Mutations in a minibinder against a Ramlibacter hemerythrin-like protein

The target was a hemerythrin-like domain-containing protein from Ramlibacter, possibly a single domain of it.

Target sequence: MAQQDACTLLDDDHNQVVRLFQQYKSAHQDNQKLLLARQICHELDVHTRIEEEIFYPAFRQAVGDEALVQESVHEHQEAKALIAKIEAASRPEDKVMLDLEDAILHHVNDEREKMFPQARKARNLDLFQLADQLQQRKAELMAAHPA

Starting binder sequence: MEEEEREERREEIAEKIEKAKKLQEEFEKLVKSLSPKEVIAYGRKYNPLALYIEIFEELLEREEEDGDEEDDEELLKLFEEALEIIAEIIEENQ

The two are predicted to dock like this:
Amino acid sequence: MAQQDACTLLDDDHNQVVRLFQQYKSAHQDNQKLLLARQICHELDVHTRIEEEIFYPAFRQAVGDEALVQESVHEHQEAKALIAKIEAASRPEDKVMLDLEDAILHHVNDEREKMFPQARKARNLDLFQLADQLQQRKAELMAAHPA
Amino acid sequence: MEEEEREERREEIAEKIEKAKKLQEEFEKLVKSLSPKEVIAYGRKYNPLALYIEIFEELLEREEEDGDEEDDEELLKLFEEALEIIAEIIEENQ
Repeated sequence: MAQQDACTLLDDDHNQVVRLFQQYKSAHQDNQKLLLARQICHELDVHTRIEEEIFYPAFRQAVGDEALVQESVHEHQEAKALIAKIEAASRPEDKVMLDLEDAILHHVNDEREKMFPQARKARNLDLFQLADQLQQRKAELMAAHPA
Repeated sequence: MEEEEREERREEIAEKIEKAKKLQEEFEKLVKSLSPKEVIAYGRKYNPLALYIEIFEELLEREEEDGDEEDDEELLKLFEEALEIIAEIIEENQ
């Protein structure tokens, strides 16, 4: 079995969130939408935390592209503002969910097209060791913070 | 519509909430022995359980009917499915 690198591990999170957005858009009942929205928000909370705590600092140190890290953090802040609106709502907020999906797809594309290729080229960045750190931290966050 | 049926349904919901809380306790003990990959995979299935408990506890605290009965019935089916999934995970990892 091939070992996952950090970029693949993070991109699996992206794929999971995209699948949840598709389920949200197919859902017909308000409570099912609320459940899916909360699952999406939780996935994104964990994902952004491990990127900000572990991946971005390592990328910054190894690659030095401060502007790209700042852009990614800005995209996270935009998503977090939308997440706060969704978590505060007692009813489904379809428009806010679509805005969140758009923001996340933009963020995912930026990482896939810009940050991850640079991380994979960096000679002083051990993406397999980093994947182990990300996976361990993700498990801790999920165990401590169920939905 | 019968008052006895409403009371039996409310008792059924209360029993599911208690079952869910017991499964939460067992899952939280189990998670300490799981690998990181297992915590992530099982955690994704487990995470909705707390929200189901919150929703149905709020429903039971209301003194009058306030929801769409069809939505409540569908959500109860999803809650039961979540309980079965978590119970199976616990059983398979004993």

All structures and outcomes described here were computed, and none was measured in an experiment.

The first step made the mutation I40Y in the binder's second helix, where I40 lay against the target's Q135, K138, A139 and M142. Predicted affinity was far lower than for the starting design, which remained the incumbent. The variant could not be placed reliably on the target. A tyrosine ring was probably too bulky for a spot that suited a compact, branched side chain.

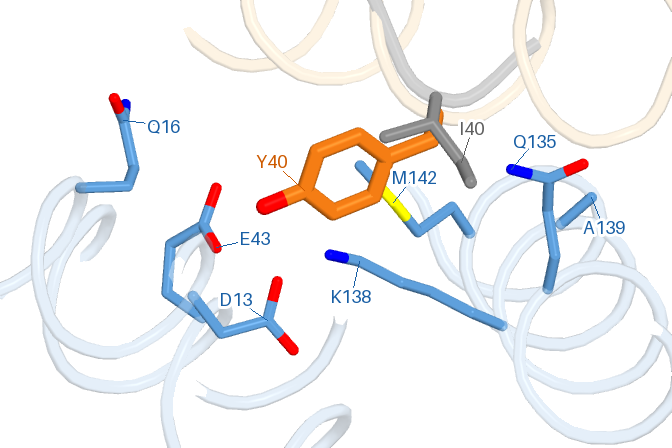
I40Y is overlaid near target Q135, K138, A139 and M142, with the old side chain gray, the new one orange and target residues blue. Dashes in these pictures mark polar contacts in a single prediction; the description keeps to bonds found in a majority of the models.

Step 2 combined G43P and P48L in the same helix. G43 had only grazed the target's M142, while P48 rested on Q39. The pair was predicted to impair binding severely and was dropped. No dependable complex emerged. A new proline could have distorted the helix, though the effect of replacing P48 could not be separated from that.

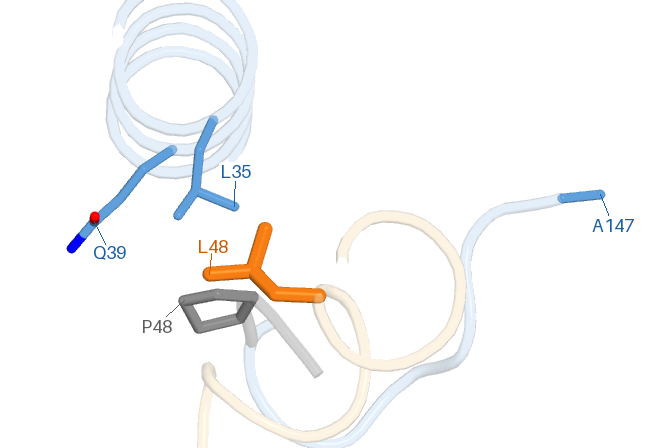
Binder mutation P48L is shown with target L35, Q39 and A147.

In step 3, Y52D replaced a second-helix tyrosine that leaned on the target's L35. The variant was far inferior by the score and was discarded. Its position on the target was uncertain, plausibly because a short, charged aspartate could not cover a leucine as the ring had.

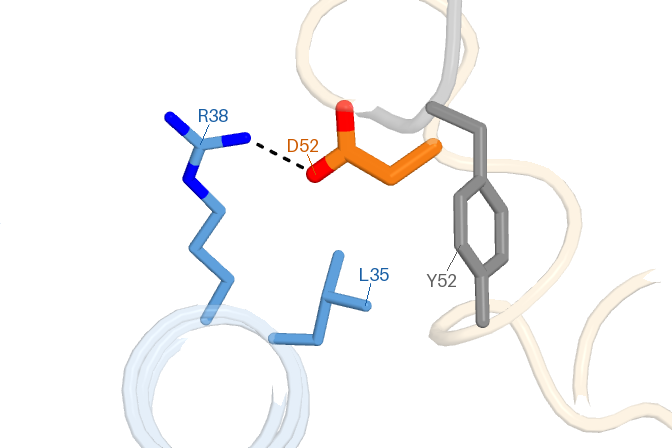
Binder mutation Y52D is shown with target L35 and R38.

Step 4 tried Q24L in the first helix, where the glutamine had no consistent contact with the target. Predicted affinity was essentially unchanged, and the incumbent stayed. The leucine just brushed the target's P146. Elsewhere, binder E54 gained a salt bridge to target R38, and binder E74 left Q29. Position 24 seemed too peripheral to matter much.

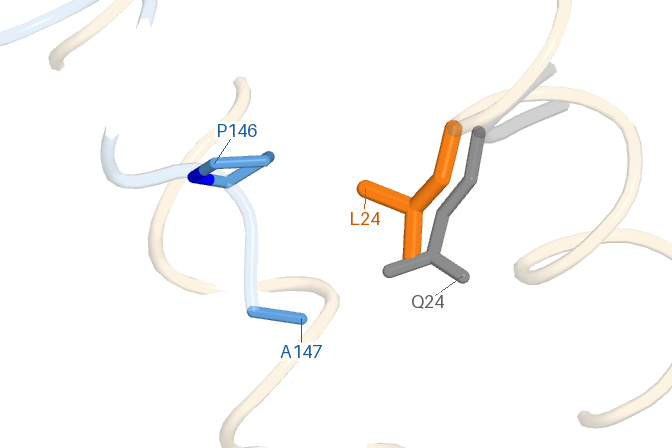
Binder mutation Q24L is shown with target P146 and A147.

Step 5 paired I40N with L51Y. I40 occupied the target patch around A139 and M142, and L51, farther along the second helix, met L35 and R38. Together they were predicted to destabilize the complex greatly, and neither was kept. With no credible bound arrangement, the cause was unclear: a polar amide on a largely nonpolar patch and a larger ring at 51 were both possible faults.

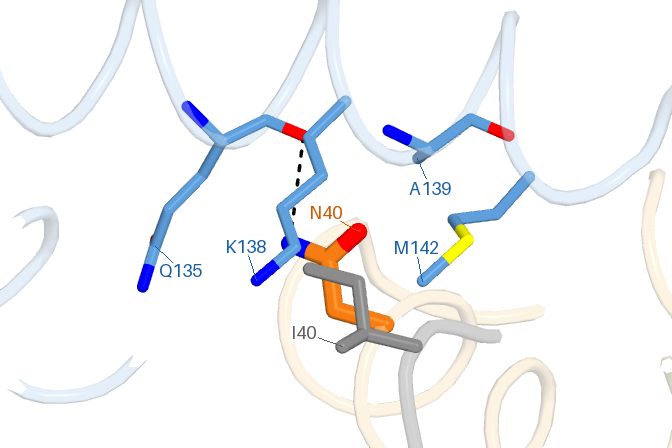
Binder mutation I40N is shown with target Q135, K138, A139 and M142.

R44I and N47R, both in the second helix, came together in step 6. R44 formed salt bridges with the target's D13 and E43 and touched Q16 and M142, while sitting near the like-charged K138. N47 hydrogen-bonded to H42 and lay against P146. Predicted affinity was lower, and the variant was set aside. I44 made no lasting contact, and R47 scarcely reached Q39. Binder E54 paired with R38 and I55 met L34 and L35, but P36, P48 and E74 lost their target contacts. The gains apparently did not repay the lost polar interactions.

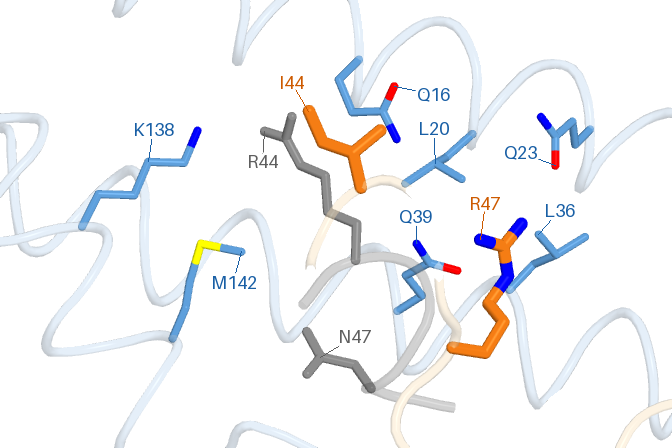
Binder mutations R44I and N47R are shown with target residues including Q16, Q39, K138 and M142.

Step 7 made L59I, at a second-helix position with no regular target contact. This was predicted to improve binding, and the variant became the incumbent. The isoleucine had no regular contact in this model either, so the contacts did not explain the gain.

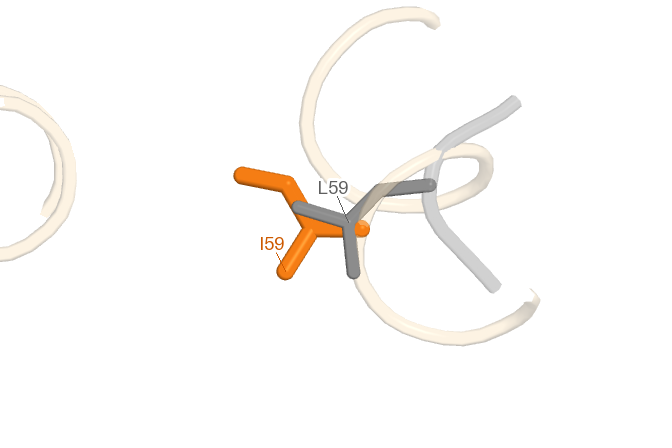
Binder mutation L59I is shown, with no target residue near enough to draw.

Step 8 introduced R44G and L75E. R44 still bridged to the target's D13 and E43, and L75, in the binder's third helix, rested on N31. The result was far inferior to the incumbent by the score and was rejected. The model found no convincing placement. Glycine removed the positive charge and may have loosened the helix, while glutamate put a charge in place of a nonpolar contact; either could have been responsible.

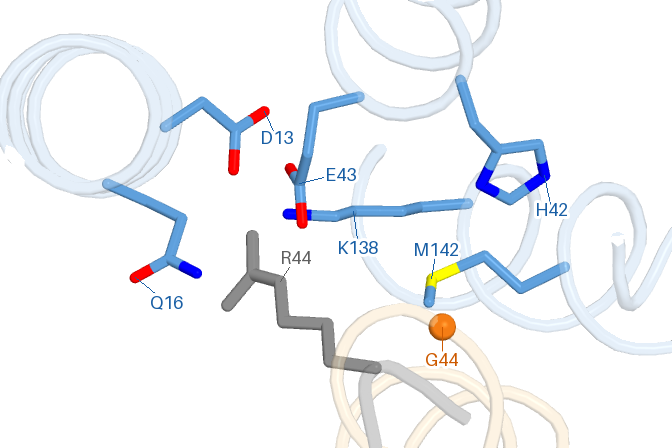
Binder mutation R44G is overlaid near target D13, Q16, H42, E43, K138 and M142.

In step 9, I40Q was joined by E74Y. I40 was nestled against the target's K138, A139 and M142, and E74 in the third helix touched Q29. Predicted affinity was much lower, leaving the incumbent in place. The binding geometry was again unresolved. The failure was consistent with position 40 needing an aliphatic side chain, although E74Y may have contributed.

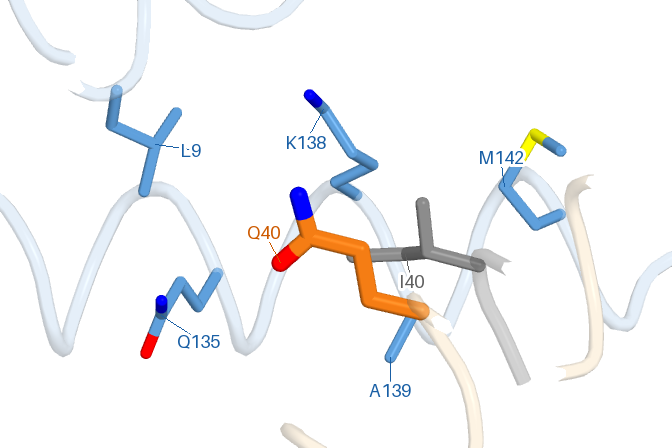
Binder mutation I40Q is shown with target L9, Q135, K138, A139 and M142.

Step 10 made R44K and N47D, changing the arginine paired with the target's D13 and E43 and the asparagine bonded to H42. The combination was predicted to impair binding sharply and was not retained. The binder sat differently, with K44 against target R38 and D47 forming a salt bridge to R38 while touching H42. Lysine may have been unable to replace arginine's broad hydrogen-bonding group, or the new aspartate may have drawn the binder toward R38.

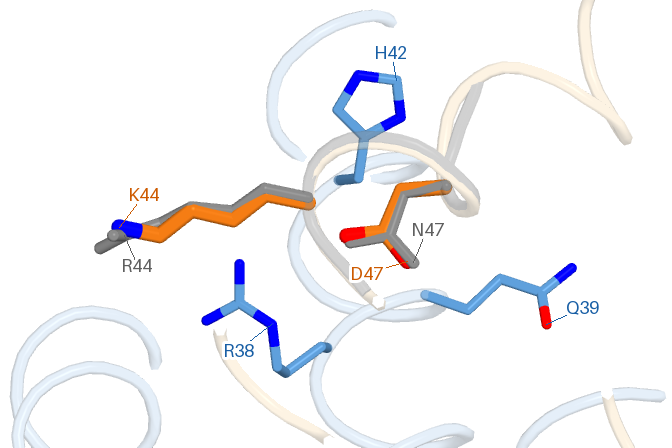
Binder mutations R44K and N47D are shown in an overlay with target R38, Q39 and H42.

Step 11 combined I40G with L78S. I40 covered the target's A139 and M142, whereas L78 in the third helix only skimmed Q32. By the score this variant was greatly inferior, and the incumbent held. No trustworthy complex was obtained. Glycine presumably left the patch under position 40 bare, and serine may also have weakened the binder's own packing.

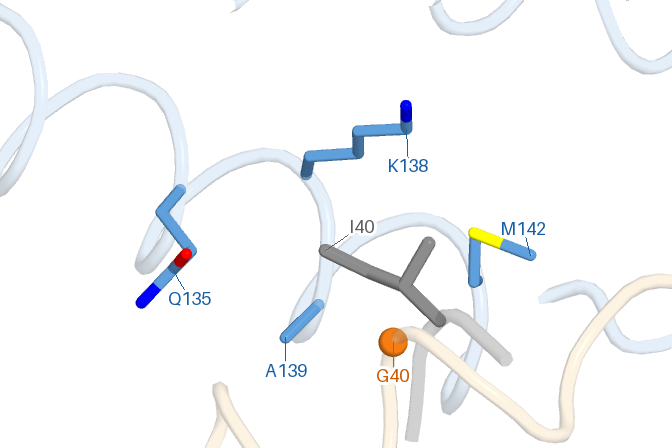
Binder mutation I40G is overlaid near target Q135, K138, A139 and M142.

P36G and K37H followed in step 12, at the start of the second helix, where both original residues touched the target's Q135. They were predicted to destabilize the complex substantially and were abandoned. The variant had no well-defined docking position. A flexible glycine may have unsettled the helix start, or histidine may have fitted less well than the long lysine chain.

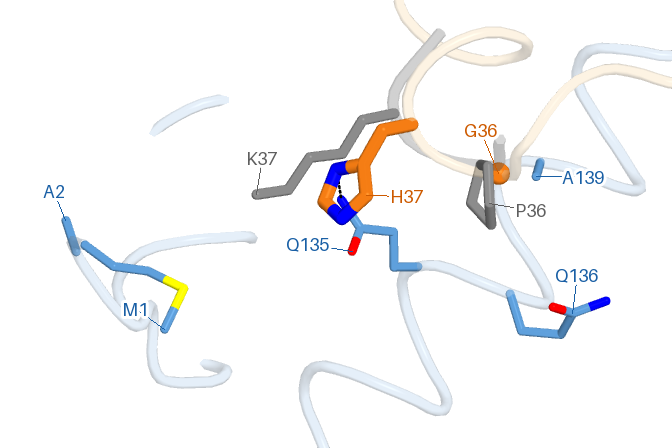
Binder mutations P36G and K37H are shown with target M1, A2, Q135, Q136 and A139.

Step 13 made N47T and D71A. N47 was hydrogen-bonded to the target's H42 and touched P146, and D71 lay against Q29. Predicted affinity was higher, and both mutations joined L59I in the incumbent. T47 hydrogen-bonded to the backbone of P146 and touched A147, while A71 kept the Q29 contact. Binder L51 reached Q39 as P48 left it, I55 met L34, and E58 formed a salt bridge with R38. A small hydroxyl-bearing residue appeared to suit the target's C-terminal tail, but the credit could not be divided between the mutations.

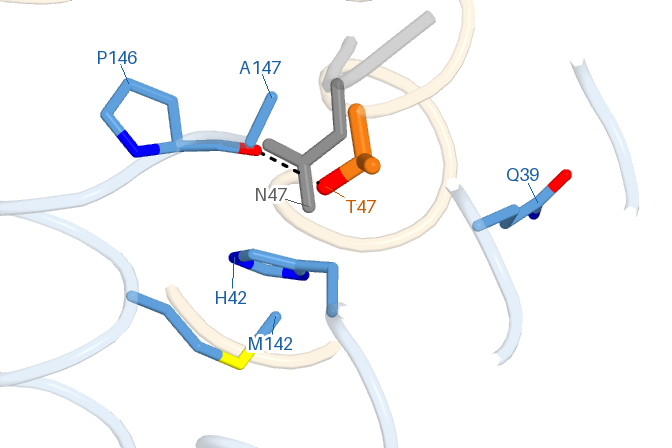
Binder mutation N47T is shown with target Q39, H42, M142, P146 and A147.

Step 14 placed arginines in the second helix through V39R and T47R. V39 sat on the target's A139, and T47 held the tail at P146 and A147. The change was predicted to impair binding heavily, so it was not carried forward. R39 still touched A139, but R47 lay against H42 without the backbone hydrogen bond. Binder R44 gained M142, while Y46 lost P146, L51 lost A147 and A71 lost Q29. A loosened hold on the tail was a likely cause, though V39R was not tested alone.

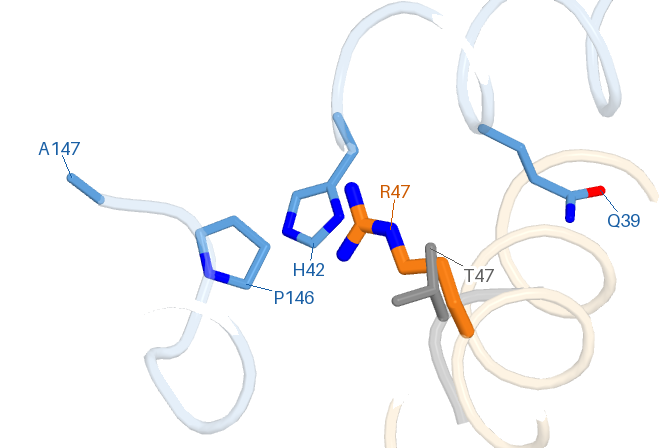
Binder mutation T47R is shown with target Q39, H42, P146 and A147.

Step 15 returned to the tyrosine on the target's L35, with Y52K. Predicted affinity fell far below the incumbent's, and the tyrosine stayed. K52 still reached L35, but the binder shifted, and R44 lost its salt bridge to E43, T47 its bond to P146 and L51 its contact with L35. Since both charges had now fared badly here, an uncharged ring probably helped seat the whole helix.

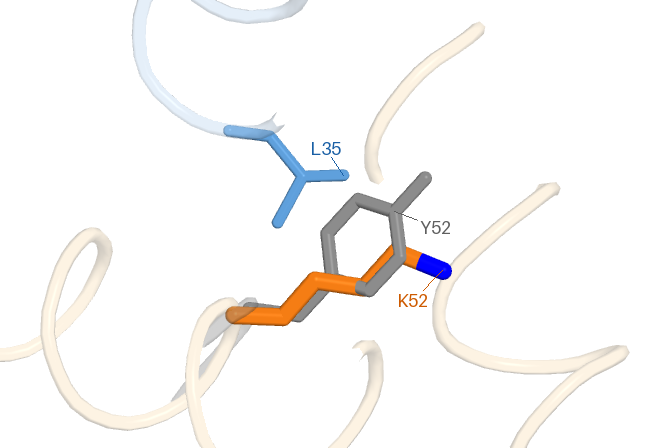
Binder mutation Y52K is shown with target L35.

In step 16, Y46H and L75F were made together. Y46 in the second helix rested on the target's P146, and L75 in the third on N31. The variant was superior by the score and became the incumbent. H46 preserved the P146 contact, while F75 spread across N31, Q32 and L35. The broader nonpolar face at 75 offered a plausible explanation, although the histidine could also have helped.

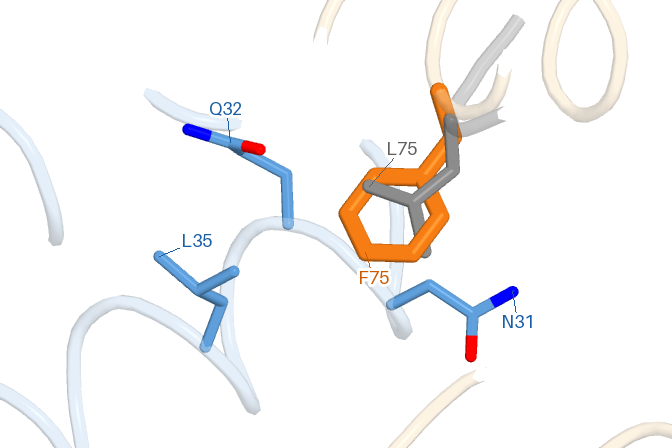
Binder mutation L75F is shown with target N31, Q32 and L35.

Step 17 tried F75W and L78M in the third helix. F75 covered the target's N31, Q32 and L35, and L78 was at the fringe of Q32. The pair was predicted to destabilize the complex markedly and was discarded. W75 kept the same partners, and M78 lightly touched Q32 and L35. Binder F27 and E28 reached the target's tail, but R44 lost its bridge to E43, H46 left P146 and T47 left H42. The larger ring or the methionine may have nudged the binder enough to disturb these distant contacts.

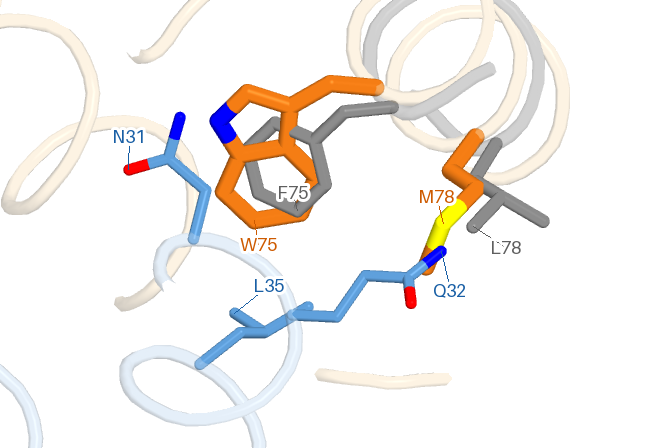
Binder mutations F75W and L78M are shown with target N31, Q32 and L35.

The best design was the incumbent from step 16, carrying Y46H, N47T, L59I, D71A and L75F. Its predicted affinity was far higher than the starting design's, and its interface was modelled with confidence.

Final binder sequence: MEEEEREERREEIAEKIEKAKKLQEEFEKLVKSLSPKEVIAYGRKHTPLALYIEIFEEILEREEEDGDEEADEEFLKLFEEALEIIAEIIEENQ

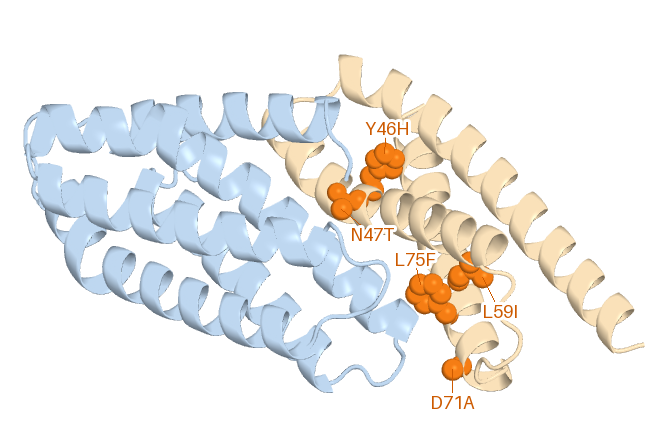
The final complex is shown with the target pale blue, the binder pale orange and the side chains that differ from the start as orange spheres.

The predictions favored a binder whose second helix carried most of the interface. At one end, binder P36, K37 and V39 met target Q136, Q135 and A139, respectively, and I40 covered the patch extending to M142. Isoleucine was preferred there to tyrosine, and variants with polar amides or glycine also fared badly, though only in paired mutations. Binder R44 paired with the target's acidic D12, D13 and E43. Every variant lacking that arginine was inferior, again always with a second mutation.

The target's tail at P146 and A147 was best served by a ring at binder position 46 and a small hydrogen-bonding threonine at 47. Around target L34 and L35, the predictions favored nonpolar or aromatic side chains, supplied by binder L51, Y52, I55 and F75, with I59 touching N31 in the final model. Binder E54 and E58 complemented target R38, although gaining a salt bridge there did not guarantee an improvement. The clearest things to avoid were tyrosine at 40 and either charge at 52. Paired mutations also argued for caution with charged residues at 47, glutamate or tryptophan at 75, and new glycines or prolines in the second helix.